# Nanobody edits against a MarR family regulator

The target was a MarR family regulator from Chromatiaceae.

Target sequence: MKAIIEIAHAGRVFDAALADLAAGGNADYVLSFESAHTLFSDITPVRLDLLNALARLGPCRVEALAQAIRRSESSVQSDSRRLVELGLIERGDDGRLQVPFETLEIHMTLASAA

Starting nanobody, numbered sequentially along its chain: QVQLQESGGGLVQAGGSLRLSCAASGRTSGNYDMGWFRQAPGKEREFVAAISGSGGDTNYADSVKGRFTISRDNAKNTVYLQMNSLKPEDTAVYYCAALVPLSRDVNGIYWGQGTQVTVSS

All structures and effects on binding described here were predicted by computation, not measured in a laboratory.

## CDR1 and the CDR3 backbone

The first candidate carried Arg27Tyr in the binder's CDR1, where the arginine had no steady contact with the target. The modelled interaction got weaker, so the starting design remained the current lead. Tyrosine found no partner either. Elsewhere, binder Phe47 lost target Leu18, while binder Val106 and Ile109 reached target Leu31 and Leu18, respectively. These shifts did not clearly explain the decline.

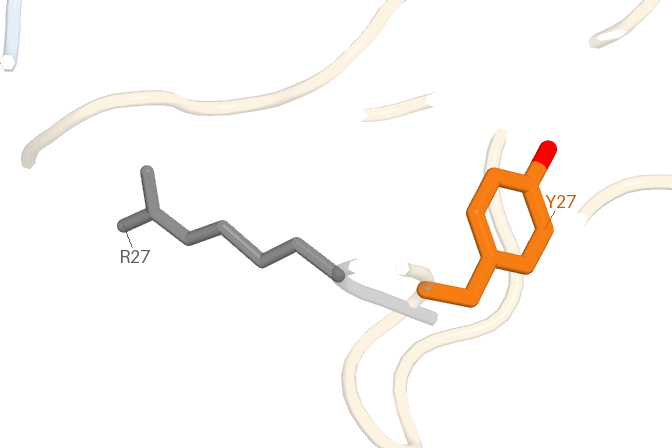
Arg27Tyr, with the old binder laid onto the new pose, the old side chain gray and the new one orange; target residues, blue in close-ups, are too distant to be drawn here. These views use one predicted model apiece and draw its polar contacts as dashes; the text counts only contacts that most of the models share.

The next candidate combined Gly35Pro in CDR1 with Asp105Gly in CDR3. Gly35 had only grazed target Phe14. Asp105 had shared a backbone hydrogen bond with target Glu34, but had also rested against it, bringing two negative charges together. The modelled interaction got stronger, and both edits entered the current lead. Pro35 lay against Phe14, which binder Ala50 no longer touched, and Gly105 kept the backbone bond. Added nonpolar contact and relief of charge repulsion were both plausible reasons, but neither edit was tested alone.

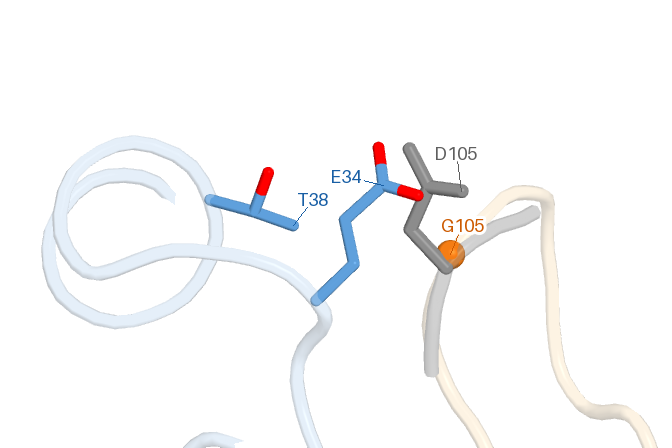
Asp105Gly, shown with target Glu34 and Thr38.

Ile109Thr changed a CDR3 residue that had touched target Val13, Phe14 and Val30 and formed a backbone hydrogen bond with Val30. This strengthened the modelled interaction, and the edit was carried forward. Threonine kept only the backbone bond, so the contacts did not explain the gain. Perhaps a smaller side chain, still branched in the way that suits an extended strand, fitted more comfortably.

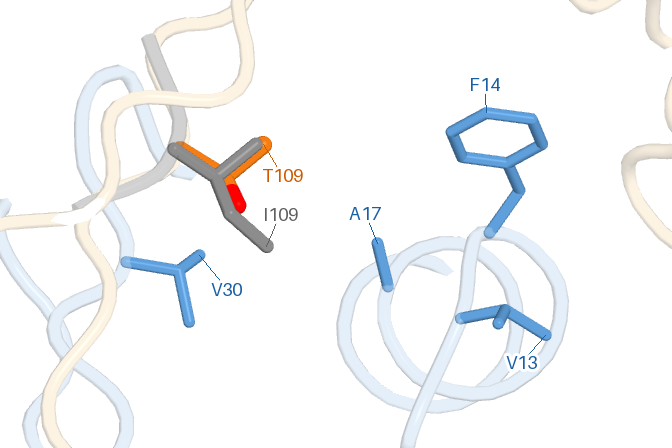
Ile109Thr among target Val13, Phe14, Ala17 and Val30.

## The loops facing the target's helices and strands

Leu102Phe replaced the CDR3 leucine that had rested against target Leu86. The modelled interaction became much weaker. The binder shifted its pose, with Phe102 now touching target Ala10 and bonding to the backbone of target Ser32. Binder Gln1 lost its contact with target Glu90, and binder Ser103 and Gln113 lost hydrogen bonds to target Arg82 and Asp28. The rigid ring probably could not occupy the leucine's place.

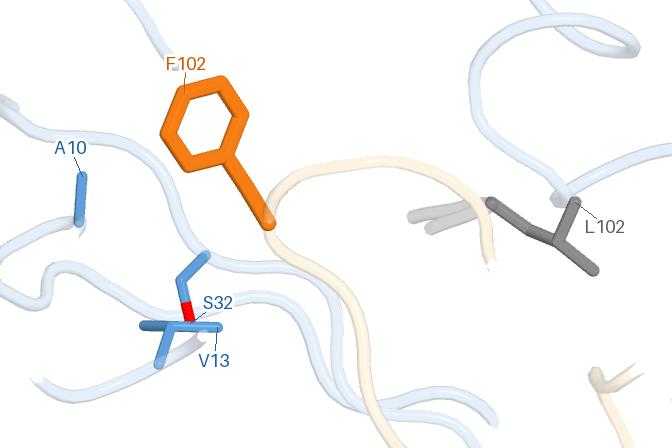
Leu102Phe with target Ala10, Val13 and Ser32, the old binder laid onto the new pose.

Arg27Tyr was then tried on the current lead, where the arginine brushed target Val84 and Arg91. The modelled interaction was essentially unchanged, and the edit was not kept. Tyrosine again made no steady contact, offering the interface nothing in either background.

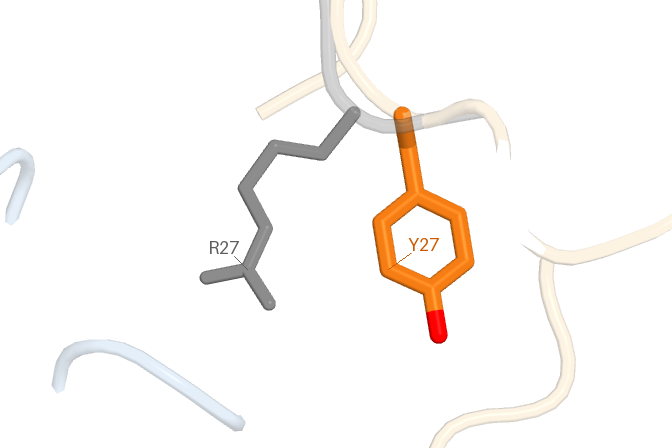
Arg27Tyr, the old binder laid onto the new pose, with no target residue near enough to draw.

Asn107Asp put a negative charge on a CDR3 residue whose backbone had been hydrogen-bonded to that of target Ser32. The modelled interaction held level, leaving the current lead in place. Aspartate preserved the bond and touched target Ala10, while binder Pro35 and Arg45 reached target Val13 and Ala22. A backbone bond can survive a change of side chain, which likely accounted for the tolerance.

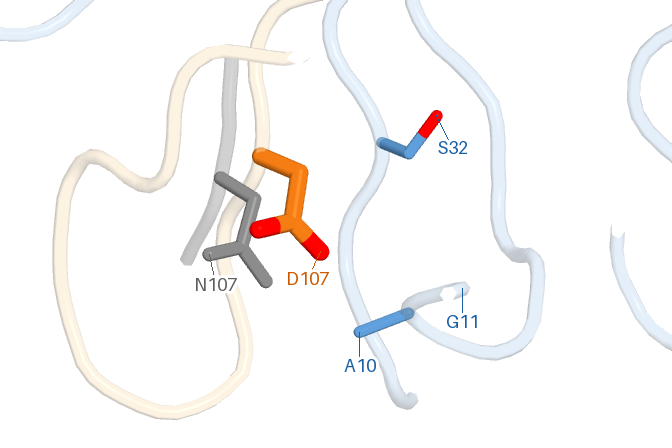
Asn107Asp beside target Ala10, Gly11 and Ser32.

Leu102Asn placed a polar amide where leucine had met target Leu86. A weaker modelled interaction resulted. Asparagine hydrogen-bonded to target Arg82 and the backbone of target Glu85, and binder Asp33 gained contact with target Phe14, but the Leu86 contact was gone. Polar groups must give up bonds to water on binding, so the new bonds may not have repaid the loss of nonpolar contact.

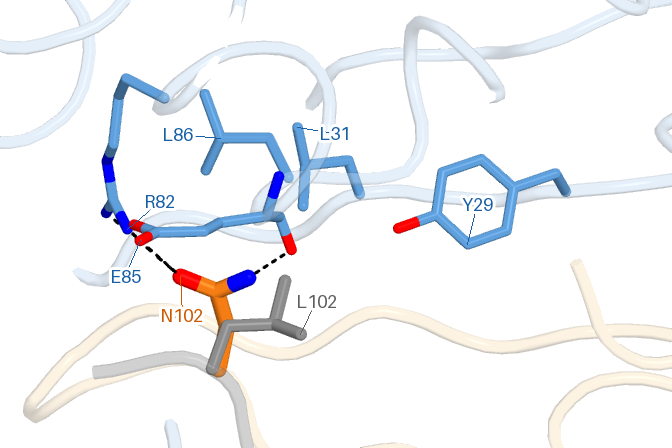
Leu102Asn with target Arg82, Glu85 and Leu86.

Another candidate paired Leu99Thr with Gly108His, both in CDR3. Leu99 had lain against target Phe14, and Gly108 had lightly touched target Tyr29, Val30 and Leu31. The modelled interaction weakened sharply. No reliable binding arrangement emerged, so new contacts could not be assigned. Threonine may have covered Phe14 poorly, or histidine may have crowded the target strand; the pairing left this open.

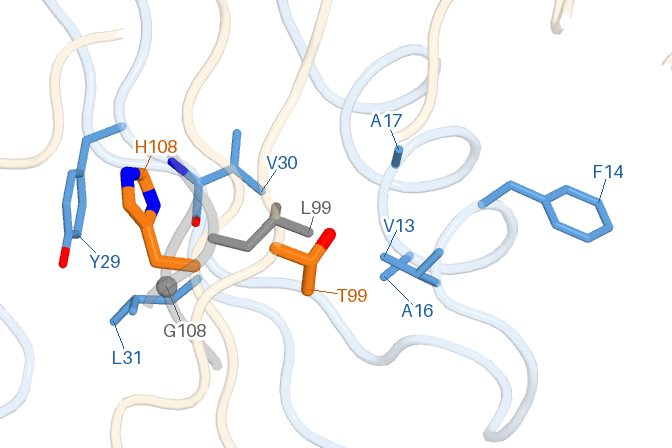
Gly108His and Leu99Thr, with target residues including Val13, Phe14, Tyr29, Val30 and Leu31.

Ser103Asn altered the CDR3 serine that had hydrogen-bonded to target Arg82. It made little difference to the modelled interaction and was not adopted. Asparagine maintained that bond, although binder Gln113 lost its bond to target Asp28. Either side chain could apparently offer the arginine an oxygen.

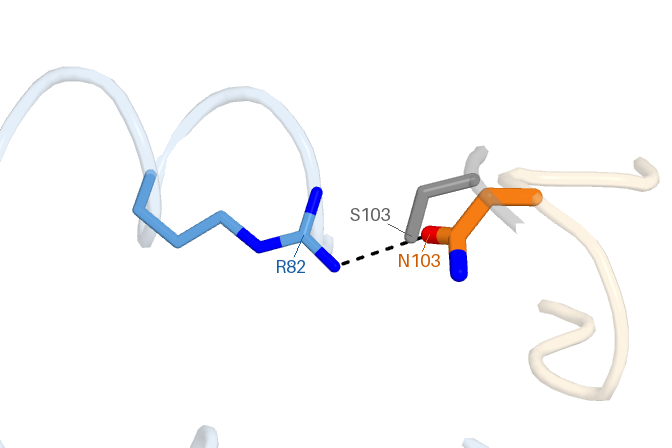
Ser103Asn facing target Arg82.

## The middle of CDR3

Val106Trp enlarged the binder side chain that had sat against target Phe33. The modelled interaction was far weaker than with the current lead. The binder could no longer be placed with confidence. Although tryptophan is also largely nonpolar, its double ring was probably too big for the space that valine had filled.

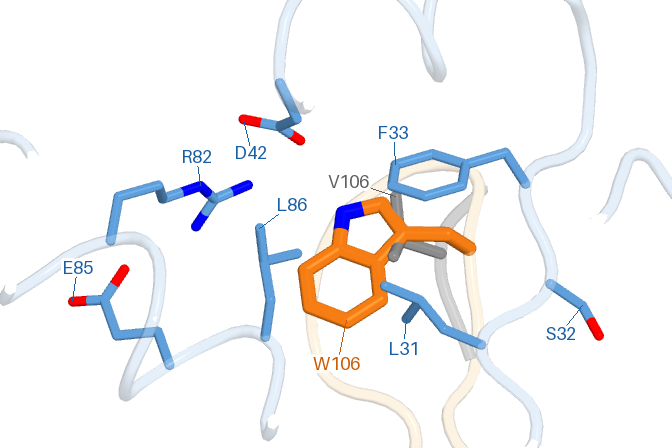
Val106Trp with target residues including Leu31, Phe33, Arg82 and Leu86.

Gly105Pro replaced the binder glycine that had shared a backbone hydrogen bond with target Glu34. The modelled interaction lost much of its strength, and the pose became uncertain. Proline restricts backbone angles and has no amide hydrogen to donate, either of which could have disrupted the pairing.

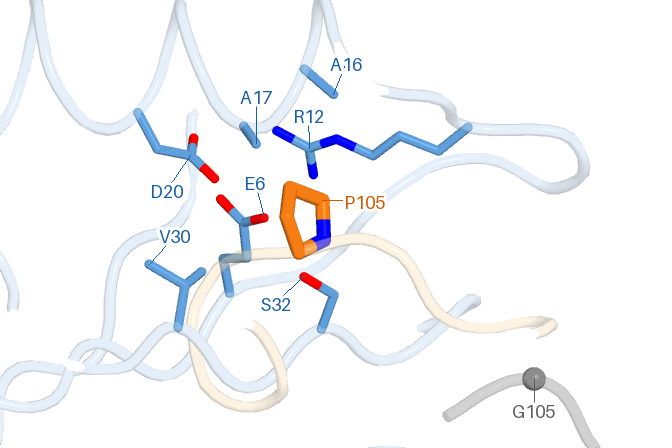
Gly105Pro, the variant laid onto the earlier design's pose, with target residues including Arg12, Val30 and Ser32.

Gly105Asp and Asn107Val were tested together, at binder positions that had bonded to the backbones of target Glu34 and Ser32. With this pair, the modelled interaction got weaker. Both backbone bonds survived, and Asp105 touched Glu34 and target Thr38, bringing like charges together again. Binder Val106 gained target Leu31, but binder Gln1 and Ser103 lost target Glu90 and Arg82. Repulsion was a plausible cause, consistent with the earlier removal of this aspartate, though the valine could also have contributed.

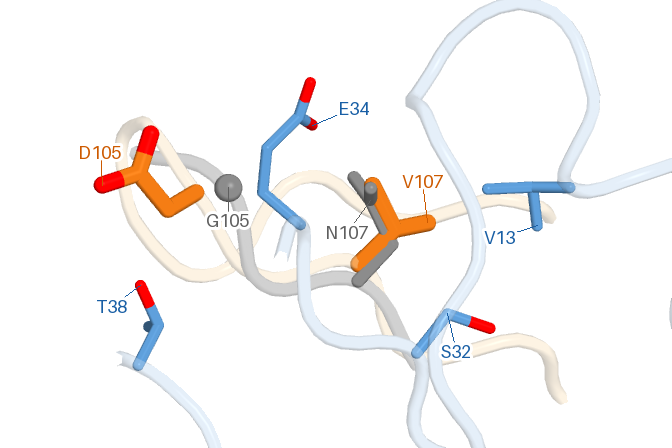
Gly105Asp and Asn107Val with target Val13, Ser32, Glu34 and Thr38.

Gly108Trp introduced a large side chain where the binder's glycine had skimmed target Tyr29, Val30 and Leu31. The result was a much weaker modelled interaction, without a dependable pose. This single edit suggested that position 108 had little room beside the target strand, which would also fit the earlier candidate containing histidine there.

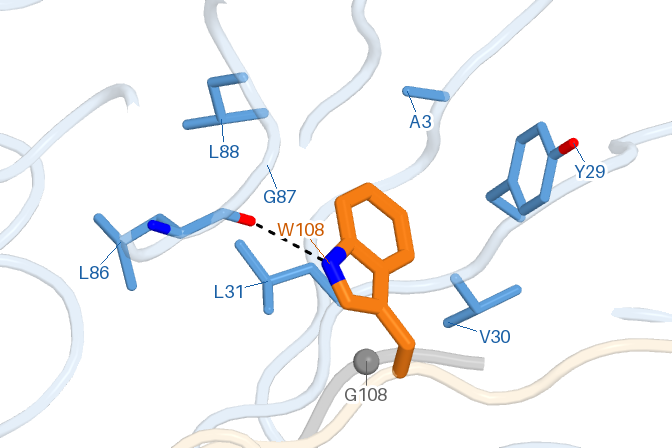
Gly108Trp with target residues including Tyr29, Val30, Leu31 and Leu86.

## CDR3 and its neighbours on the target

Ser103Gln lengthened the binder's hydrogen-bond partner for target Arg82. The modelled interaction stayed about the same, and serine was retained. Glutamine also bonded to Arg82, while binder Asn107 picked up a bond to the backbone of target Ala10. The long, flexible arginine seemed able to accommodate neutral polar partners of several lengths.

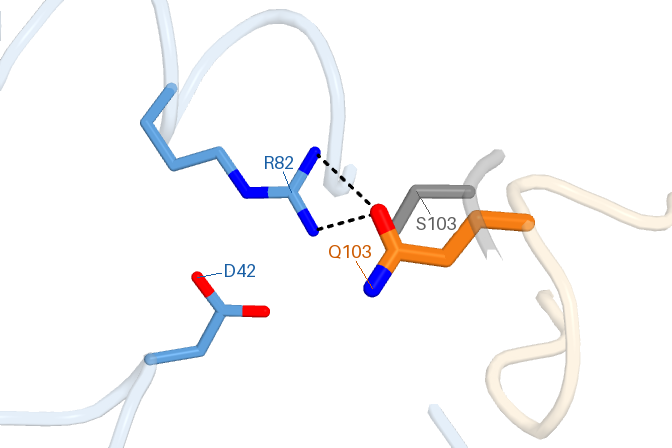
Ser103Gln with target Asp42 and Arg82.

Leu99Tyr and Thr109Phe brought two aromatic rings into CDR3. Leu99 had contacted target Phe14, and Thr109 had bonded to the backbone of target Val30. Together the edits weakened the modelled interaction. Tyr99 made no steady contact, whereas Phe109 kept the backbone bond and pressed against Val30 and target Leu21. Binder Asp33 reached Phe14, and binder Gln113 lost its bond to target Asp28. Losing the leucine's contact or adding bulk at 109 could each have been responsible.

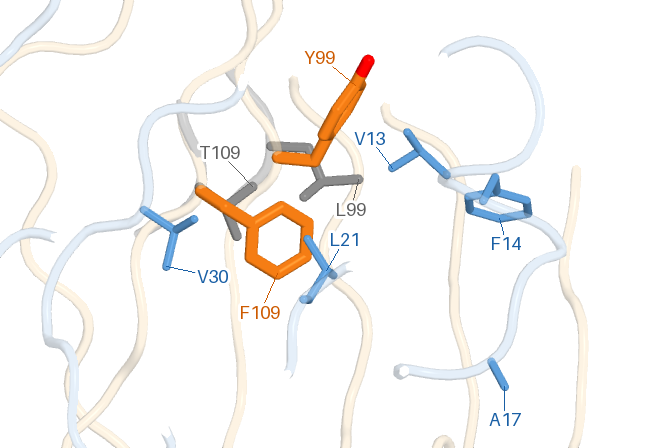
Thr109Phe and Leu99Tyr with target Val13, Phe14, Ala17, Leu21 and Val30.

Gly105Ser added a small polar side chain to the binder residue paired with the backbone of target Glu34. The modelled interaction got far weaker, and no trustworthy pose was found. Glycine's flexibility may have helped the loop, but the larger aspartate had held a pose here, so neither crowding nor a strict need for glycine explained the result.

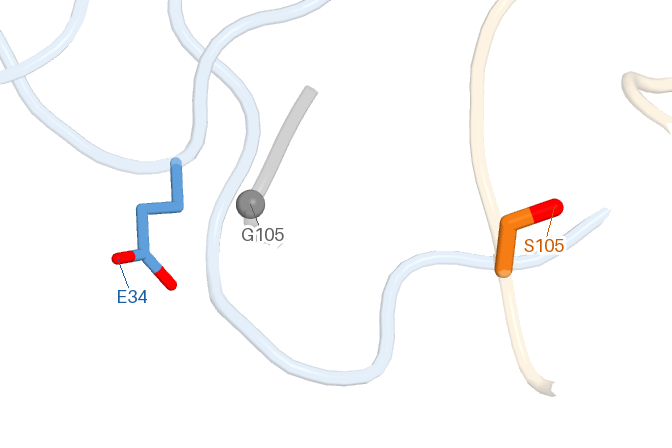
Gly105Ser with target Glu34, the variant laid onto the earlier design's pose.

Asn107Arg put a long, positively charged side chain on the binder residue paired with the backbone of target Ser32. The modelled interaction grew stronger, and this candidate became the current lead. Arginine kept that pairing, touched target Ala10 and hydrogen-bonded to the backbones of target His9 and Gly11. Elsewhere, binder Asp33 formed a salt bridge with target Arg12, binder Pro35 met target Val13, and binder Arg45 bonded to the backbone of target Gly25. Because Asp107 had also touched Ala10 without benefit, arginine's reach and its several hydrogen-bond donors were the likelier advantage.

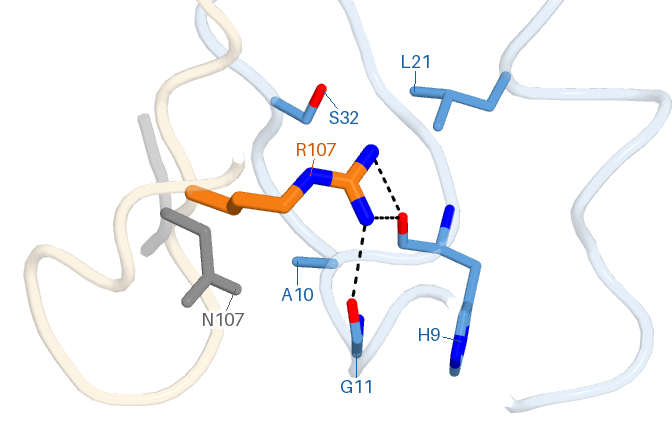
Asn107Arg with target His9, Ala10, Gly11, Leu21 and Ser32.

## The interface as a whole

The best design carried Gly35Pro, Asp105Gly, Ile109Thr and Asn107Arg. Its modelled interaction was far stronger than that of the starting nanobody, and its interface was predicted with confidence.

Final sequence: QVQLQESGGGLVQAGGSLRLSCAASGRTSGNYDMPWFRQAPGKEREFVAAISGSGGDTNYADSVKGRFTISRDNAKNTVYLQMNSLKPEDTAVYYCAALVPLSRGVRGTYWGQGTQVTVSS

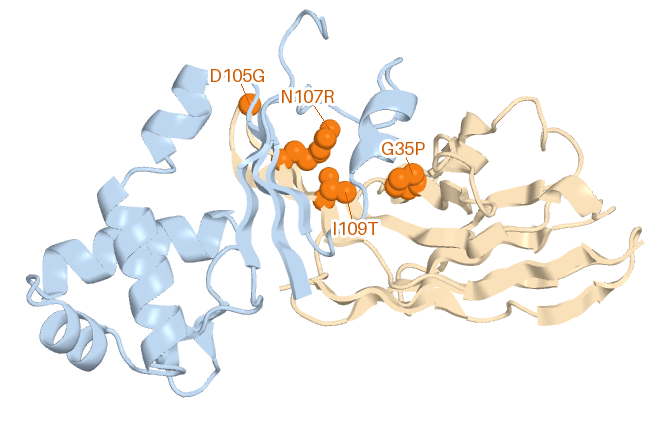
The whole final complex, with the target pale blue, the binder pale orange and the side chains that differ from the start as orange spheres.

The predictions favored a binder running along the target's backbone, with binder positions 105, 107, 109 and 111 bonded to target Glu34, Ser32, Val30 and Asp28, respectively. Along this stretch they preferred glycine at 105 and 108, compact valine at 106 against target Phe33, threonine at 109, and arginine at 107 reaching the target's His9 to Gly11 loop. Nearby, leucine at 102 suited target Leu86, while serine, asparagine and glutamine at 103 served target Arg82 about equally.

The favored design also covered the target's nonpolar Val13, Phe14, Leu18 and Leu21, using binder residues that included Pro35, Phe37, Phe47, Leu99 and Trp111, although their separate contributions were not isolated. Binder Arg27 and Asp33 formed salt bridges with target Asp93 and Arg12. The predictions argued against bulky rings at 102, 106 and 108, asparagine at 102, and proline or serine at 105. Less certainly, they disfavored replacing Leu99, enlarging residue 109, or placing a negative charge beside target Glu34.